Nanobody variants against a PqqD family protein from Intrasporangiaceae

A lone tyrosine on a helix is the only aromatic residue in this site on the target, a PqqD family protein from Intrasporangiaceae. The rest is mostly aliphatic, small or acidic residues, spread over helices, loops and a short stretch of strand. Every structure and binding outcome here comes from computation, and none has been measured.

The target sequence, which may be one domain of the protein, is: MSRFVVPPRVAFVVPRTDATQVFLMALPDGPPFILTDTAAVIWVLAADGETDVARAVGDVVGVPREAIVTEVEQYLRDLVSKGLLSATE

The starting binder, a 121-residue nanobody, is: QVQLVESGGGLVQPGGSLRLSCAASGFTFDNRKINWVRQPPGKGLEWVSGINLNDGSQTYADSVEGRFTIIRDNDKKMVYLQMTSLKTEDTAVYYCARYEMIDGRLTPAHEGQGTQVTVSS

The predicted pose of the binder on its target:
């Protein structure tokens, strides 16, 4: 599970602000989700096709991959379980 | 419950040395990484160094690599930060912490008050 894509029926909005936010909804009737801060960064990196999301998050927040990889990968699994990302091979 | 308590800070001259201590209690040993983070005056937290308590592997921020050494003593439930060649920019409150996702934010979680390091001529 090294890559992710946005499922075809997930709508998203990334507002143009300095604060990181992502608004998500599984269409047509899924609940809305608002991701902020690091959660938003994780989703955006994964949605953009980043192959090593933990490393890329670490670059953004100024810590090594090894300090955060467990937490980032768990959060990616949570996003997949909510249908907000799909894992590819 | 994991509690991390810092000590060993003080006032030193540039070029000096200091060893910080992090005492852990309520510890689980599975997948634990302990980090030193610091907060310079008027700034946010910045990551300094980390150690994996299971295998002892160490990581350092570029700004401290070669000057600081992170050390574990699992029997005593202690982590240390040996600091040498200290610079004025090392002045900060130092915390030991674990990173956690809290309310969508990747946060260095710490319960201690930190320990002040001041490097000044």
């Amino acid at each position: 599970m090294s890559r992710f894509v946005v499922p075809p029926r997930v709508a998203f909005v990334v507002p143009r602000t300095d604060a990181t936010q992502v608004f998500l909804m599984a269409l047509p009737d899924g609940p809305p989700f608002i991701l902020t801060d690091t959660a938003a960064v994780i989703w955006v990196l994964a949605a953009d096709g980043e192959t090593d999301v933990a490393r890329a998050v670490g670059d953004v927040v100024g810590v090594p991959r090894e300090a955060i990889v467990t937490e980032v990968e768990q959060y990616l699994r949570d996003l997949v379980s909510k249908g907000l990302l799909s894992a590819t091979e | 419950q994991v509690q991390l308590v810092e000590s060993g800070g003080g006032l030193v001259q540039p070029g000096g040395s200091l060893r910080l201590s992090c005492a852990a209690s309520g510890f689980t040993f599975d997948n634990r990484k302990i980090n030193w983070v610091r907060q310079p005056p008027g700034k946010g937290l910045e990551w300094v160094s980390g150690i994996n308590l299971n295998d002892g592997s160490q990581t350092y921020a570029d700004s401290v690599e070669g000057r600081f050494t992170i050390i574990r003593d699992n029997d005593k439930k202690m982590v240390y930060l040996q600091m040498t060649s200290l610079k004025t920019e090392d002045t900060a409150v130092y915390y030991c912490a674990r990173y956690e996702m809290i309310d969508g934010r990747l946060t260095p979680a710490h319960e201690g008050q930190g320990t002040q390091v001041t490097v000044s001529s």

Numbering runs sequentially along each chain, with no antibody scheme. In the starting model, the binder's W47 rests on target V63 and P64, its Y99 on target V63 and I68, and its K33 on target E66. Further along the binder's CDR3 loop, M101 meets target A39, I42 and that tyrosine, Y75. Binder G104 and L106 make backbone hydrogen bonds around target T38, and binder R105 forms a salt bridge with target D37. Each step makes one mutation in the incumbent, meaning the best design so far.

Step 1 modifies the binder through N35R, and its predicted affinity falls sharply. N35 only grazes target A67, and with arginine there the model finds no convincing way to dock the binder. A plausible reading is that a long, charged side chain has no room beside this nonpolar patch. The starting design remains the incumbent.

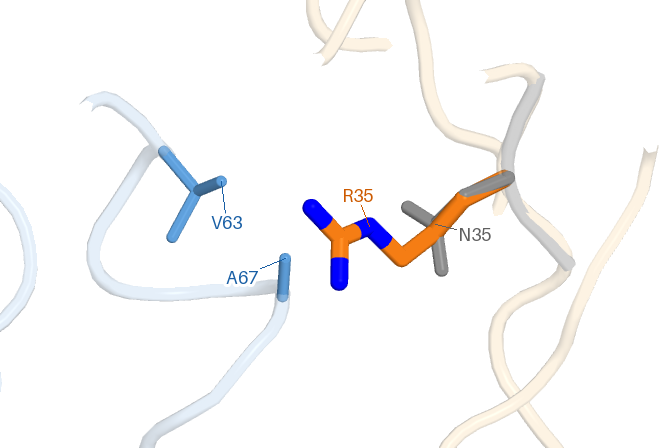
Binder N35R is laid onto the earlier design's pose near target V63 and A67, with the old side chain gray, the new one orange and target residues blue. Here and below, any dashes link polar atoms that lie close in one sampled model; a bond that most other predictions lack is treated as absent in the text.

In step 2, predicted binding after Y99I is far worse than the incumbent's. The tyrosine lies against target V63 and I68, whereas the isoleucine variant has no reliable placement and is dropped. Hydrophobicity alone seems insufficient, perhaps because a short, branched side chain cannot cover the same surface as a ring.

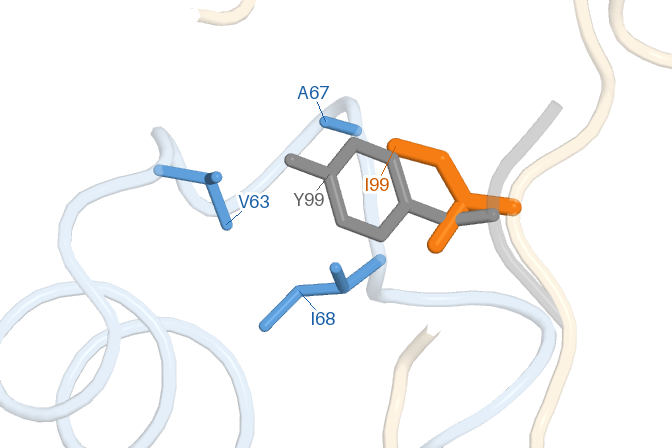
Binder Y99I is shown with target V63, A67 and I68.

If the binder takes on L106F, as in step 3, its engagement with the target is expected to be badly impaired. L106 makes a backbone hydrogen bond to target T38 and fits against T38 and I68. Phenylalanine leaves no trustworthy complex, which suggests that a rigid ring is too bulky for this spot. Leucine stays.

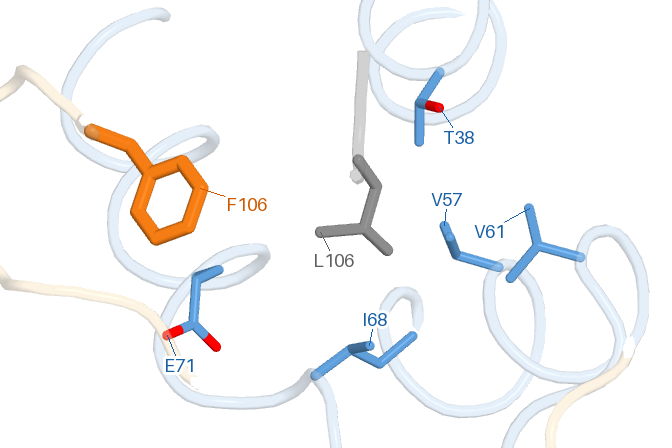
Binder L106F is overlaid on the earlier design's pose among target T38, V57, V61, I68 and E71.

Following L106V in step 4, the modelled complex shows much poorer binding. The valine variant cannot be placed with confidence and is discarded. Being a carbon shorter and branched next to the backbone, valine may fail to span target T38 and I68 as leucine does.

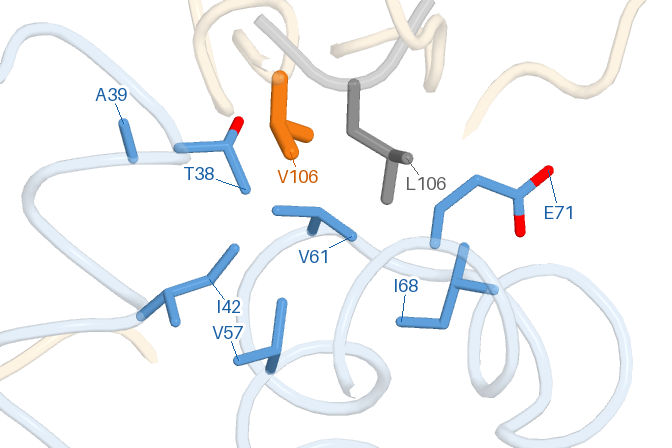
Binder L106V is shown with target residues including T38, A39, I42 and I68.

Per the model, Y99F in step 5 probably lowers affinity a great deal. Only the hydroxyl is removed, yet the packing against target V63 and I68 gives way to an uncertain docking. The tyrosine shows no hydrogen bond to the target, so the contacts do not explain this loss. The incumbent is unchanged.

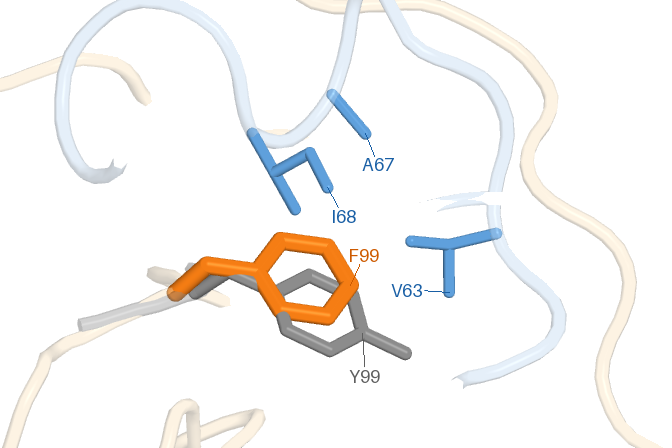
Binder Y99F appears beside target V63, A67 and I68.

Step 6 alters the binder through G104N, and its predicted affinity rises. Glycine already pairs its backbone with those of target T38 and A39. Asparagine keeps these hydrogen bonds and adds packing against A39, so the gain plausibly comes from covering more surface without disturbing the pairing. The G104N variant becomes the incumbent.

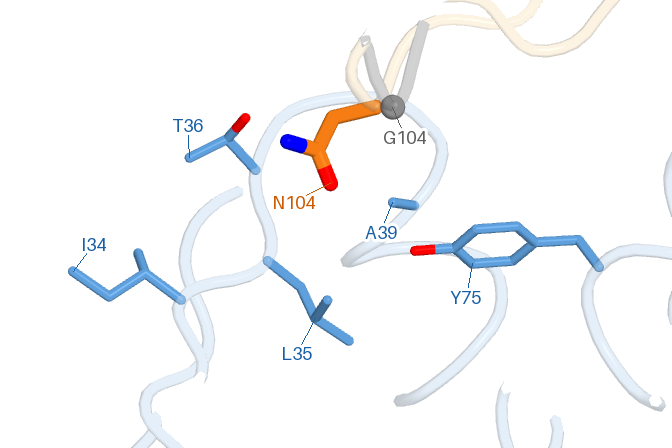
Binder G104N is shown with target I34, L35, T36, A39 and Y75.

In step 7, computed binding after R32P is far below that of the incumbent. R32 has no consistent contact with the target, yet the proline variant has no dependable docking and is set aside. The cause may lie within the nanobody, since proline restricts the backbone and removes an amide hydrogen, which could distort the end of CDR1.

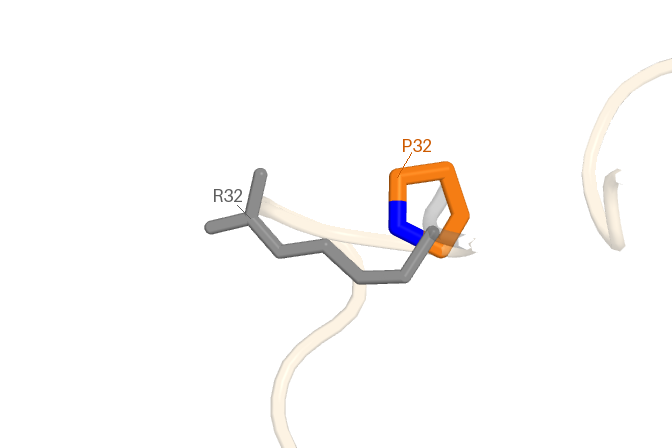
Binder R32P is laid onto the earlier design's pose, with no target residue near enough to draw.

If the binder takes on K33N, in step 8, its modelled engagement is enhanced. Lysine lies along target E66 and hydrogen-bonds to its backbone, while asparagine sits against target A67 instead. Elsewhere, binder R32 now meets target T70, and binder M101 gains packing and a backbone hydrogen bond with target E71. The shorter side chain may let the binder settle better along this helix. The incumbent is now K33N+G104N.

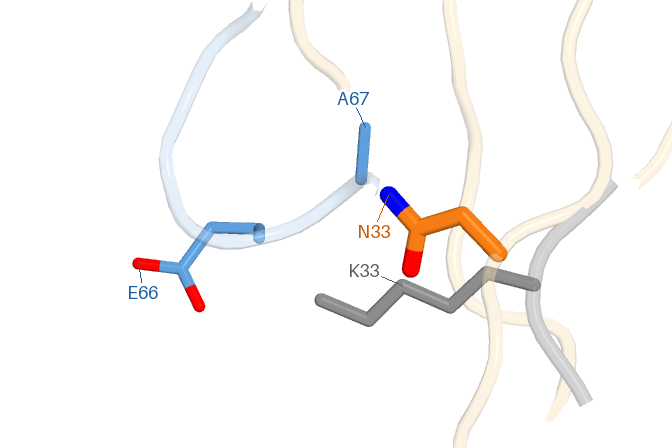
Binder K33N appears next to target E66 and A67.

Following N104G in step 9, the complex shows weaker predicted binding. In this incumbent N104 leans on target T36 and A39. Glycine keeps the backbone hydrogen bonds but gives up that packing, and binder M101 stops packing against target E71. The reversal supports the idea that the asparagine side chain itself contributes, and N104 is retained.

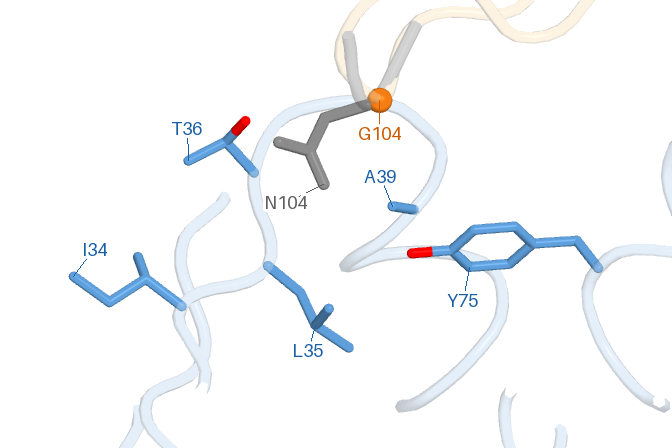
Binder N104G is shown with target I34, L35, T36, A39 and Y75.

According to the model, T107G in step 10 probably boosts affinity. Neither residue holds a steady contact with the target, and binder M101 loses its packing against target E71, so the contacts do not account for the gain. Glycine might let CDR3 bend more comfortably just after L106, but that is conjecture. K33N+G104N+T107G takes over as the incumbent.

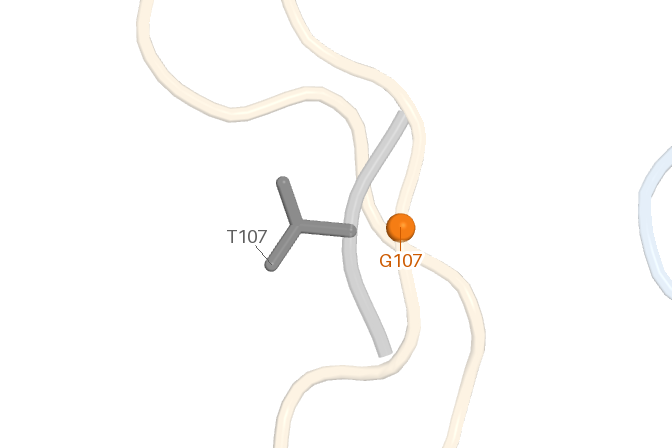
Binder T107G is shown with no target residue close enough to draw.

Step 11 changes the binder through Y99T, and its computed affinity drops steeply. The ring that covers target V63 and I68 is gone, and no credible bound arrangement emerges. Threonine has a hydroxyl too, but presumably lacks the reach and flat surface of tyrosine. The mutation is not kept.

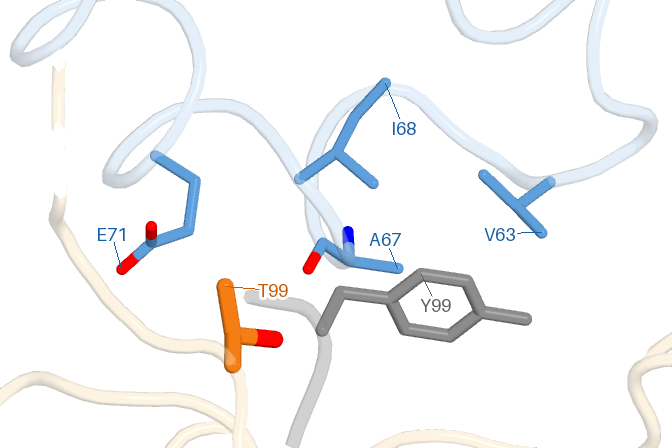
Binder Y99T is overlaid on the earlier design's pose near target V63, A67, I68 and E71.

In step 12, predicted binding after N35R is far worse than that of the current incumbent. As before, N35 just brushes target A67, and the arginine variant cannot be docked reliably. The three accepted mutations apparently make no room for its bulk or charge, so N35 stays.

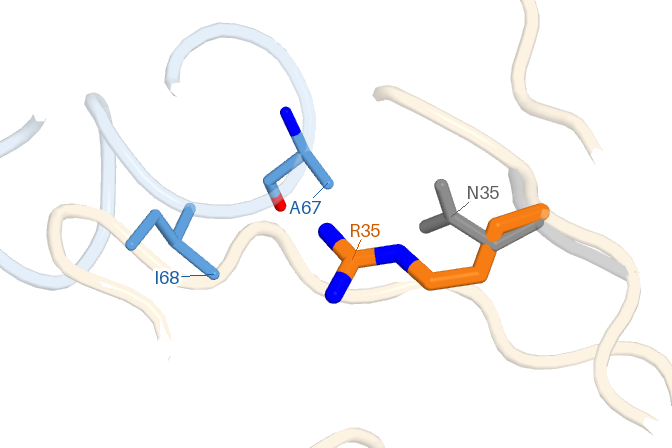
Binder N35R is laid onto the earlier design's pose beside target A67 and I68.

Should the binder take on N104W, as in step 13, its engagement is predicted to suffer greatly. Tryptophan preserves the backbone hydrogen bonds with target T38 and A39 and still touches A39, but it trades target T36 for L35, and the binder shifts position. The large indole probably fits only by displacing the rest of the interface. The incumbent keeps asparagine.

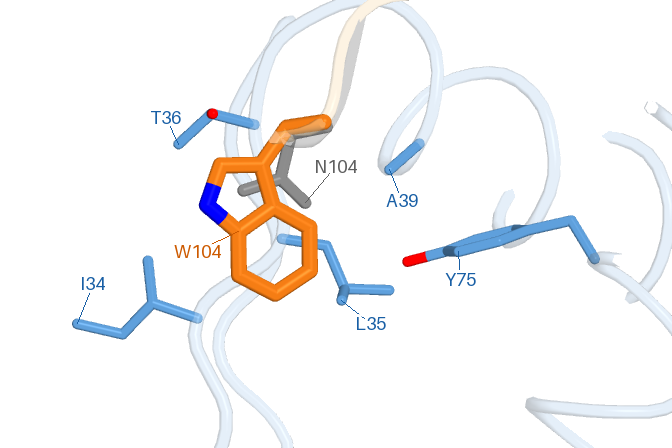
Binder N104W is shown with target I34, L35, T36, A39 and Y75.

Following M101L in step 14, the modelled complex shows essentially unchanged binding. Like methionine, leucine rests on target Y75 and makes the backbone hydrogen bond to target E71. Binder R32 also picks up a contact with target E71, to no evident benefit. Either aliphatic side chain seems an adequate partner for the tyrosine ring, and with no clear gain M101 remains.

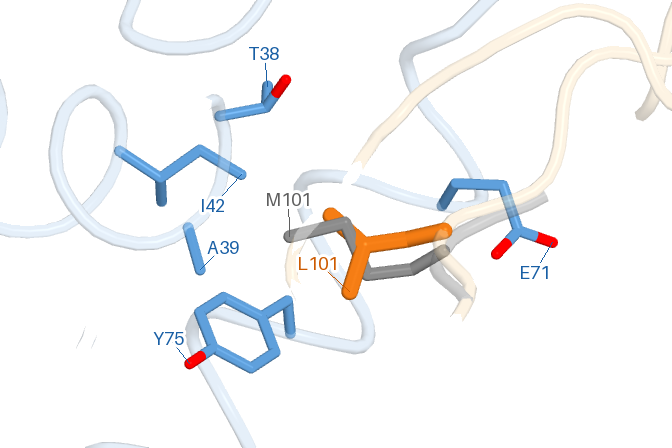
Binder M101L appears among target T38, A39, I42, E71 and Y75.

Per the model, L106Y in step 15 probably cuts affinity severely. Leucine by now nestles against target T38, I68 and E71 while keeping its backbone hydrogen bond to T38. The tyrosine variant has no well-defined docking and is rejected. As with phenylalanine, an aromatic ring looks like a poor match for this space.

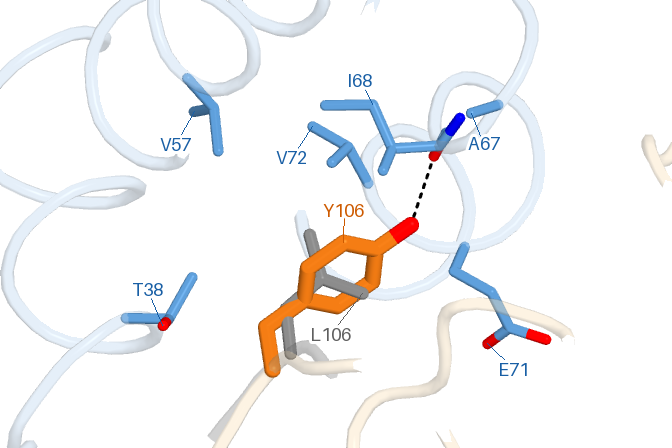
Binder L106Y is shown with target residues including T38, I68, E71 and V72.

Step 16 modifies the binder through Y99N, and its predicted affinity plunges. Where tyrosine lies across target V63 and I68, asparagine leaves the model unsure how the chains meet. A small polar amide is presumably a poor cover for two aliphatic side chains, and Y99 stays.

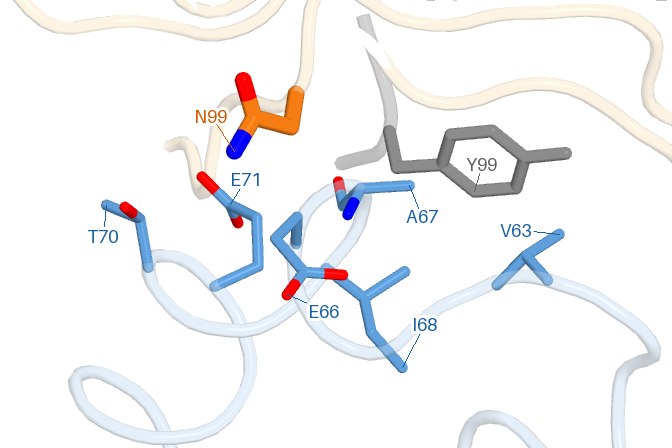
Binder Y99N is overlaid on the earlier design's pose near target residues including V63, A67 and I68.

In step 17, computed binding after N33R is much worse than the incumbent's. N33 at this point only skims target E66. Arginine lies along E66 and hydrogen-bonds to its backbone, as the original lysine does, but the binder shifts and its M101 loses the hydrogen bond to target E71. Both long, basic residues thus seem to buy a local contact at the expense of the overall fit. The mutation is dropped.

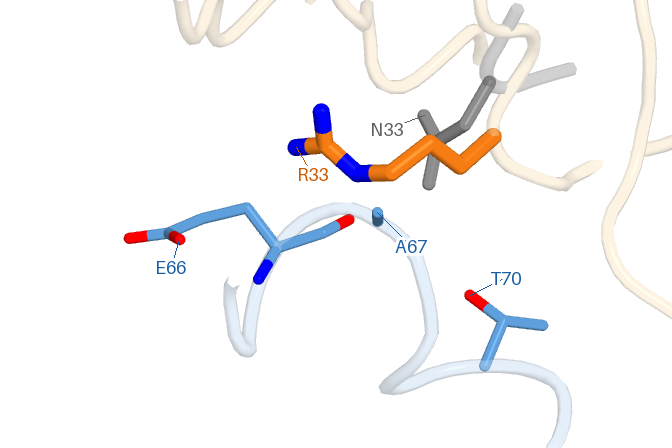
Binder N33R is shown with target E66, A67 and T70.

The best design of the series is K33N+G104N+T107G. Its predicted binding ranks far above that of the start, although the modelled interface is only moderately confident.

Its sequence is: QVQLVESGGGLVQPGGSLRLSCAASGFTFDNRNINWVRQPPGKGLEWVSGINLNDGSQTYADSVEGRFTIIRDNDKKMVYLQMTSLKTEDTAVYYCARYEMIDNRLGPAHEGQGTQVTVSS

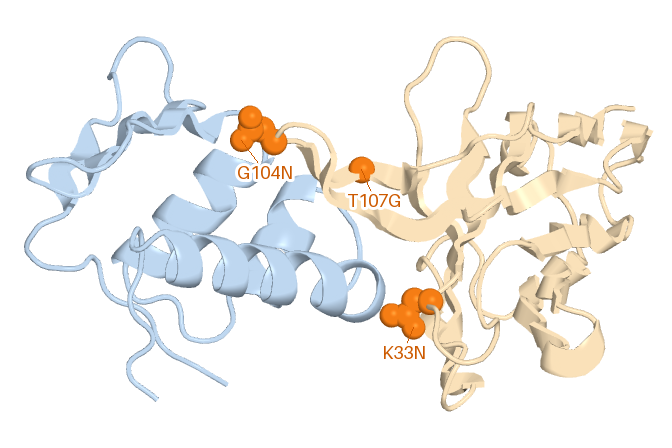
The whole final complex is shown with the target pale blue, the binder pale orange and the side chains that differ from the start (K33N+G104N+T107G) as orange spheres.

For this target, the predictions favor closely fitted nonpolar packing combined with backbone hydrogen bonds. Binder position 99 wants tyrosine over target V63 and I68, with phenylalanine, isoleucine, threonine and asparagine all far behind. Binder position 106 wants leucine against target T38, I68 and E71, in preference to valine, phenylalanine or tyrosine. At binder position 104, asparagine suits best of those tried, pairing with the backbone of target T38 and A39 while touching T36 and A39. Methionine or leucine serves at binder position 101, against target Y75.

Around that core, the predictions prefer asparagine to lysine or arginine at binder position 33, despite the acidic target E66 nearby, and glycine to threonine at binder position 107. The binder's W47 on target V63 and P64, T59 on target E66 and R105 on target D37 complete the interface, though no step tests them. In the binder, the models argue most strongly against replacing Y99 or L106, and against arginine at 33 or 35, proline at 32 and tryptophan at 104.